Nanobody design against Streptomyces Cu-Zn superoxide dismutase

Target sequence: MTAEGGDGEIREQDMVAAGTFVRAVGAVAGAAALVMLTGGASGAREVTAAEGVGAASRAGDVRGGGVWMRAQGSFAPPNAFVPSSAVTYAMDRVPAAAGIEIGQHSDESGTAVWARLSGLVPNRAYGMHVHTSPCGADPKAAGPHYQHRAEGHADPANEVWLDFRTDGEGNGESWVLHDWSFREGGARSVVIHDEQGGAGDRLACFTVPFGSYGRG

Starting nanobody, numbered sequentially: QVQLVESGGGLVQAGGSLRLSCTASGYISSSDQFAWYRQAPGKERELVAAITGHGHASYADSVKGRFTISRDNTKNTVSLQMDSLKPEDTAVYYCNAARLFMDEDEIEFFWGQGTQVTVSS

The predicted pose of the binder on its target:
Amino acid sequence: MTAEGGDGEIREQDMVAAGTFVRAVGAVAGAAALVMLTGGASGAREVTAAEGVGAASRAGDVRGGGVWMRAQGSFAPPNAFVPSSAVTYAMDRVPAAAGIEIGQHSDESGTAVWARLSGLVPNRAYGMHVHTSPCGADPKAAGPHYQHRAEGHADPANEVWLDFRTDGEGNGESWVLHDWSFREGGARSVVIHDEQGGAGDRLACFTVPFGSYGRG
Amino acid sequence: QVQLVESGGGLVQAGGSLRLSCTASGYISSSDQFAWYRQAPGKERELVAAITGHGHASYADSVKGRFTISRDNTKNTVSLQMDSLKPEDTAVYYCNAARLFMDEDEIEFFWGQGTQVTVSS
């Protein structure tokens, strides 16, 4: 594991300066969407370790050597009869069958991560962060917040924070852009917290196969 | 269509302060992110500071502790307070907005025209 791209600030400038490049690829979005559909034909990347009921994920290496990943899940309590990579520890705040979708795009300029949630408590603020380990029945199984540089404190610039607020229908979304990439194998889950910021109890966890950028 | 207009640039002595402002017009989503970039003559454009839709700020190491980014959603403005300015902060400063289209997995970027900041010795 090494910091790919070295100085992500310059690479983010290139990604932002090449925003037309990304948008031009997206402007051929039918083709990009078609590539993502035919990326299903390269198929092996869409079969993930998160194969339990109510969870799915896929990943690919498209668009000039970048990587993308999507994972979706439906929350279930720990020890449900059918295992799920999306686990709720607090059904009053993250109900069973609430939905989560996580996306990642990484390239030489950095990493975007986004989240879309449904079926949560309406008009409510939640914290959400990327964590280092897969989910388990114990909320602590997910490990600490993922940190780009080792630090003794929580820092949104050094971590991946996806805090959100739900609307009147219980839907939420959030995204963040960083000028750095995940270390290989270092980011393994997303945890929903009772409070925004770094301090709330862990309400739910979704195991996610975040990719790292740095392959030739 | 998002349009960004910067203001607040100018000439300042080393050690001084400036406050840049960026006004966004057109449709602005609460989830759009804003950033300030700068480009000095002969150098590549670099990220200076960014702020998410939820108010979480990040900074380049070269400006951390000296610059503060903020946003005012009621006025659709983004500001950069620049303190303890140094000659190496001399650059054209650009306001940037980023919008994610989740279903397309695409990011669209919007740029202002730039405002000159010159820090003299």

All structures and effects on binding here are model predictions, not measurements.

1. Problem: The starting nanobody is the first reference. Its A98 rests against target W175, and its F109 grazes target L177. What does A98I/F109W do? Solution: The variant ranks far worse. Both new residues touch those same partners, but the pose shifts and binder I107 loses W175, suggesting crowding.

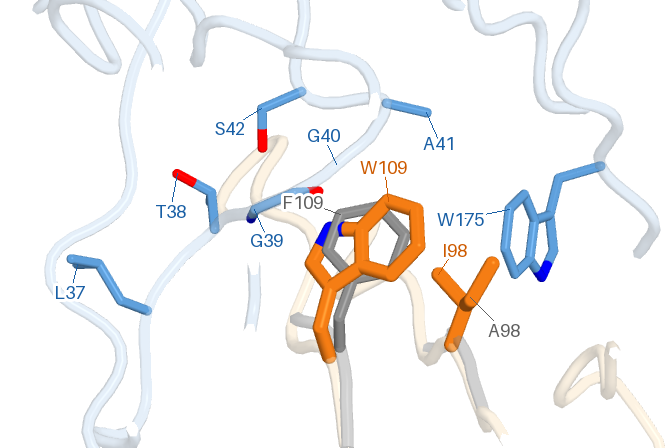
A98I/F109W near target W175 and residues L37 to S42, with old side chains gray, new ones orange and target residues blue. These views use one predicted model apiece and draw its polar contacts as dashes; the description keeps to bonds found in a majority of the models.

2. Problem: Binder S31 makes a backbone hydrogen bond to target W175, while M102 lies against target W114, R116 and E173. How does S31V/M102F fare? Solution: Predicted affinity decreases sharply. V31 keeps the bond and gains E173, which F102 loses as the pose shifts. A rigid ring may fit less well than flexible methionine.

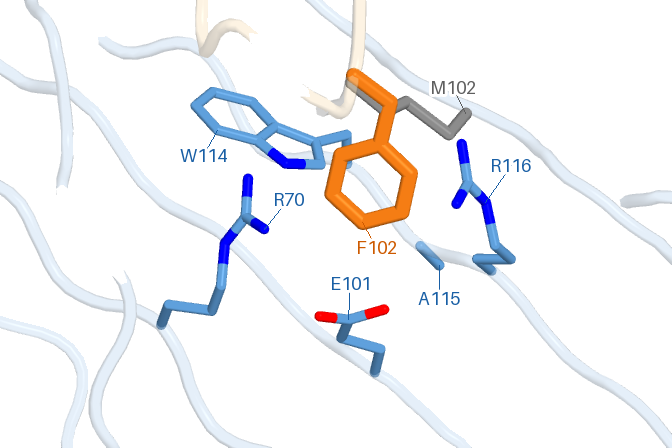
M102F with target R70, W114 and R116.

3. Problem: Binder D103 forms a salt bridge with target R116 and a backbone hydrogen bond to R70; binder I107 touches W175. What follows from D103G/I107Y? Solution: It ranks worse. In a different pose, Y107 reaches target H105 and A112. The lost salt bridge, backbone bond and W175 contact probably outweigh these gains.

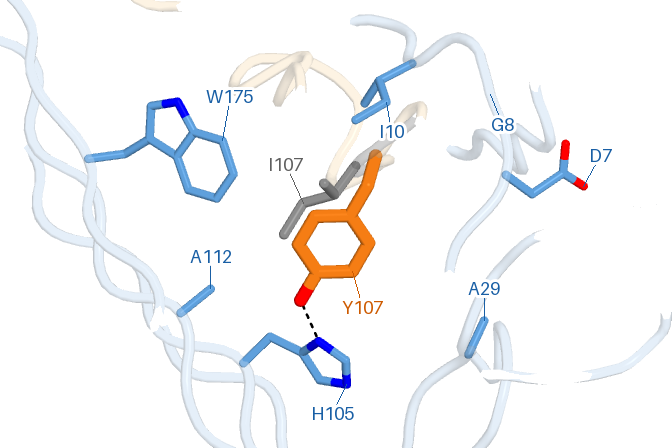
I107Y with target H105, A112 and W175.

4. Problem: Binder A98 and L100 both touch target W175, and L100 also meets W114. What about A98L/L100F? Solution: By the model, binding is much less likely. The variant cannot be placed reliably, so crowding against the tryptophans is only a guess.

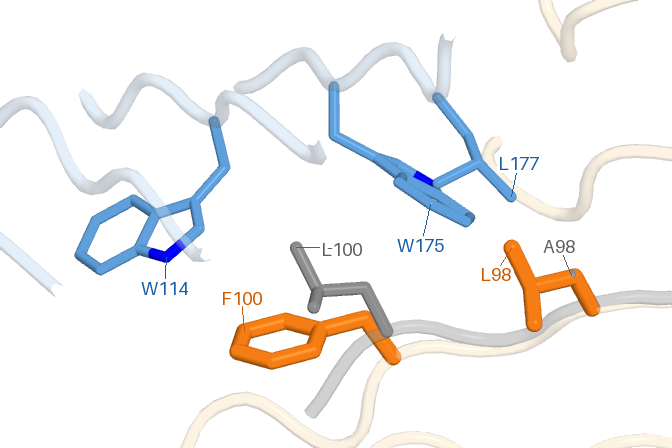
A98L/L100F overlaid on the reference pose, beside target W114, W175 and L177.

5. Problem: Binder S31 bonds through its backbone to target W175, which binder R99 only brushes. How does S31D/R99L compare? Solution: Predicted affinity decreases. Both contacts survive a shift in pose, but D31 sits near target E173, and the two negative charges plausibly repel.

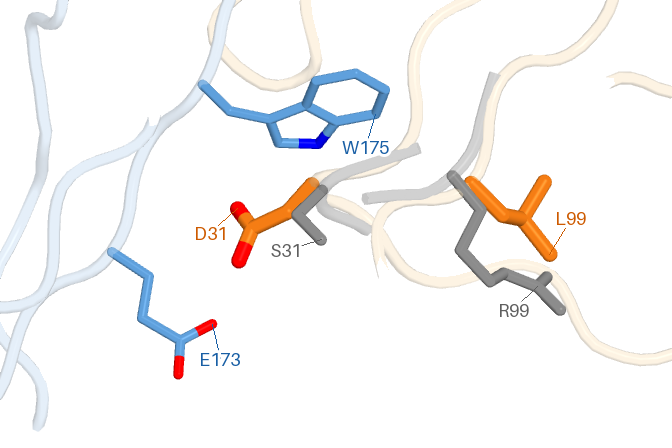
S31D/R99L with target E173 and W175.

6. Problem: Binder D103 engages target R70 and R116, while E106 skims target V22. What does D103I/E106Y bring? Solution: The variant ranks worse. The pose shifts, leaving I103 only faintly touching target D14 and R116, and Y106 grazing R23 and V25. Losing the aspartate's bonds is again a likely cost.

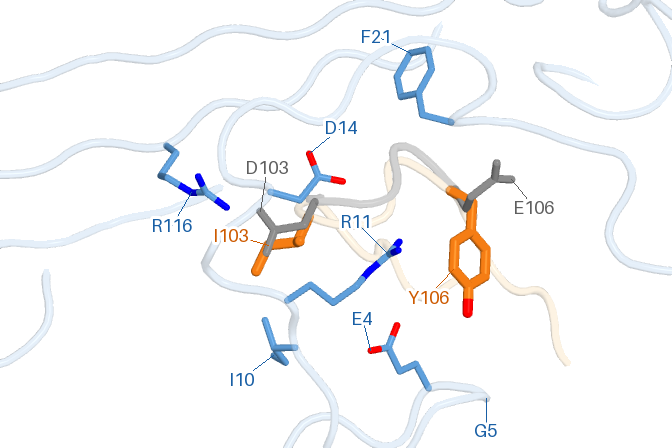
D103I/E106Y with target D14, F21 and R116.

7. Problem: Binder H56 touches target P156 and W161 and hydrogen-bonds to D163; binder D105 brushes W68, R70 and W114. What happens with H56R/D105Y? Solution: Predicted affinity decreases greatly. R56 loses P156 but forms a salt bridge with D163, and Y105 presses against all three neighbours, hydrogen-bonding to R70. These attractive contacts come in a different pose, so the larger residues may not fit the original one.

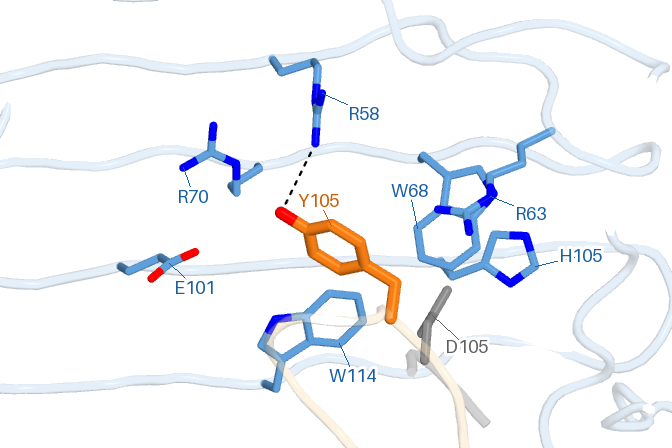
D105Y with target W68, R70 and W114.

8. Problem: Binder R99 and F109 lightly touch target W175 and L177, respectively. How does R99W/F109W rank? Solution: Far worse, with no dependable pose. Excess bulk is a possible cause, and both variants containing F109W have fared poorly.

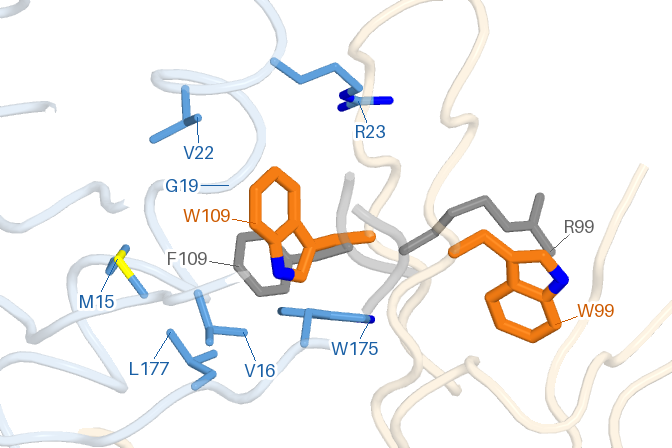
R99W/F109W overlaid on the reference pose, near target V22, W175 and L177.

9. Problem: Binder M102 contacts target R70, W114, R116 and E173, whereas E108 has no stable partner. What comes of M102F/E108T? Solution: The model finds binding much less likely and settles on no reliable pose. M102F, shared with variant 2, is the stronger suspect, though it is never tested alone.

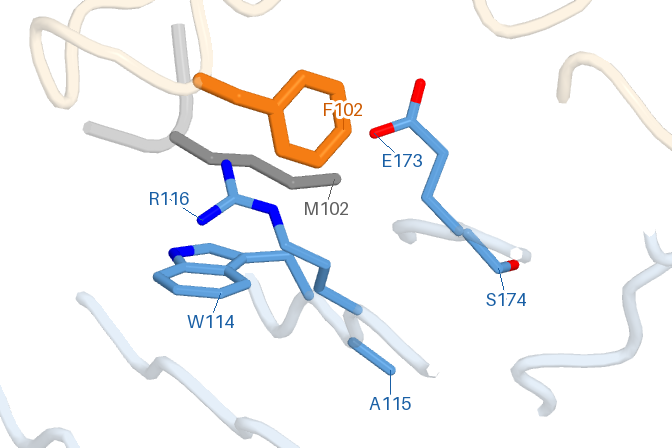
M102F overlaid on the reference pose, beside target W114, R116 and E173.

10. Problem: Neither Y59 nor E108 of the binder consistently touches the target. What does Y59E/E108K do? Solution: The ranking is about unchanged, and the reference stays. Although the pose shifts, neither new residue finds a lasting partner, which probably explains the tolerance for altered charge.

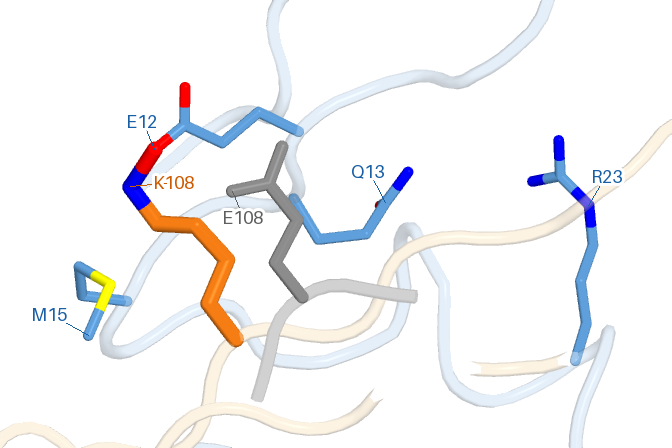
E108K with target E12, Q13 and R23.

11. Problem: Binder H54 lies against target D163 and F164, hydrogen-bonding to the D163 backbone; binder D105 grazes W68, R70 and W114. How does H54N/D105G fare? Solution: It ranks better and becomes the reference. N54 still touches D163 and hydrogen-bonds to target Q196, while the G105 backbone bonds to target H105. As the pose shifts, binder S31 gains E173, M102 gains W175, and K64 leaves the like-charged target R149. Smaller residues may allow closer seating, but their separate contributions are unknown.

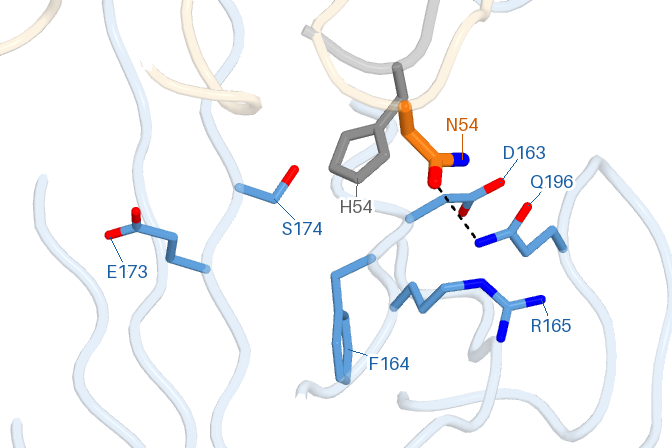
H54N with target D163, F164 and Q196.

12. Problem: Binder I107 now contacts target F21, W175 and L177, and E108 brushes V22. What follows from I107V/E108T? Solution: Predicted affinity holds roughly steady, and neither mutation is kept. V107 retains only W175, T108 has no stable partner, and binder S31 loses E173 in the shifted pose. The lost contacts appear dispensable.

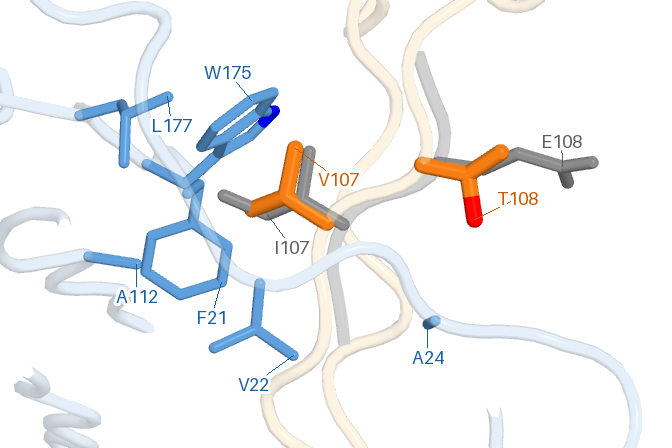
I107V/E108T with target F21, W175 and L177.

13. Problem: Binder H56 touches target W161 and D163, hydrogen-bonding to the latter; A57 has no regular contact. What about H56V/A57P? Solution: The variant ranks far better and becomes the reference. In a different pose, V56 nestles against target P156, W161 and D163, and P57 grazes P156. Compact, nonpolar valine may suit the proline and tryptophan rings better than histidine or arginine, while P57 may stiffen the binder's loop.

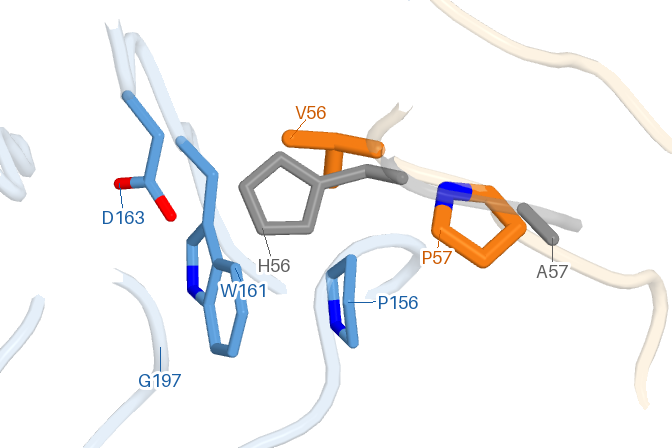
H56V/A57P with target P156, W161 and D163.

14. Problem: Binder F34 makes no sustained target contact, and I107 rests on target W175 and L177. How does F34K/I107V compare? Solution: Predicted affinity increases, making this the reference. The pose shifts, but V107 keeps the same partners and K34 has none, so the contacts do not explain the gain.

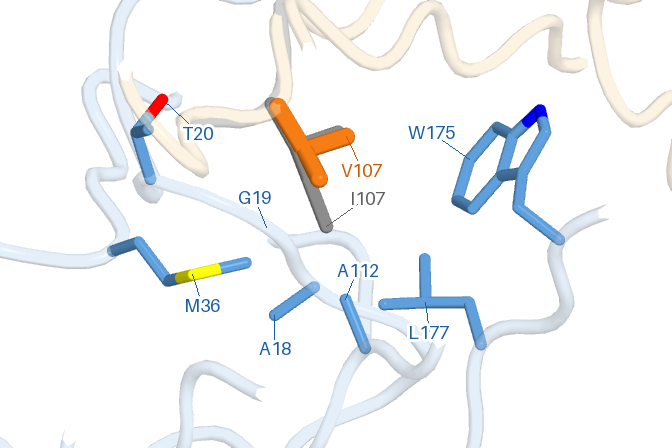
I107V with target A112, W175 and L177.

15. Problem: Binder V107 contacts target W175 and L177, and F109 contacts M1, T2 and L177. What does V107S/F109Y do? Solution: It ranks worse. S107 merely grazes L177, and Y109 keeps only L177. With the shift in pose, binder A98 loses W175 while M102 gains it. Added hydroxyls probably suit this nonpolar patch poorly.

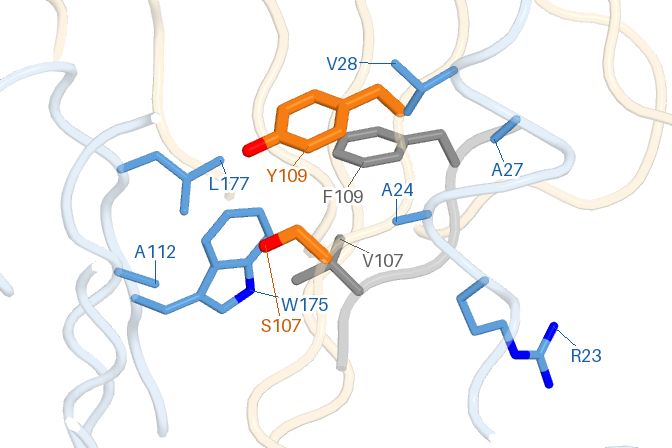
V107S/F109Y with target A112, W175 and L177.

The best design is variant 14, which carries F34K/H54N/H56V/A57P/D105G/I107V and ranks far better than the start, with a confidently predicted interface.

Final sequence: QVQLVESGGGLVQAGGSLRLSCTASGYISSSDQKAWYRQAPGKERELVAAITGNGVPSYADSVKGRFTISRDNTKNTVSLQMDSLKPEDTAVYYCNAARLFMDEGEVEFFWGQGTQVTVSS

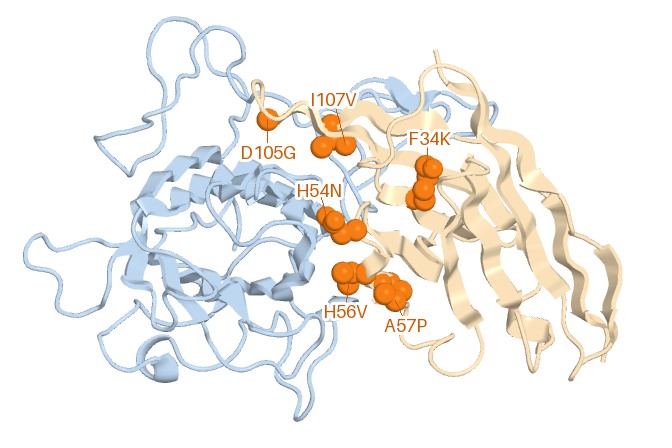
The final complex, with the target pale blue, the binder pale orange and side chains differing from the start as orange spheres.

The predictions favor covering target W114, W175 and L177 with nonpolar binder side chains: small A98, aliphatic L100, flexible M102, valine or isoleucine at 107, and F109. Binder S31 and Q33 add hydrogen bonds along the same target strand. Acidic binder D103 pairs with target R116, and G105 offers its backbone to target H105.

At the patch around target P156, W161 and D163, the model favors polar N54 and compact V56, followed by P57. Nearby, binder D61 and K64 form salt bridges with target R149 and D155, respectively.

The predictions argue against added bulk at binder positions 98, 100, 102 and 109, an acid at 31, serine or tyrosine at 107, losing D103, and the H56R/D105Y pair. Because every mutation came with another, each single-position preference remains an inference.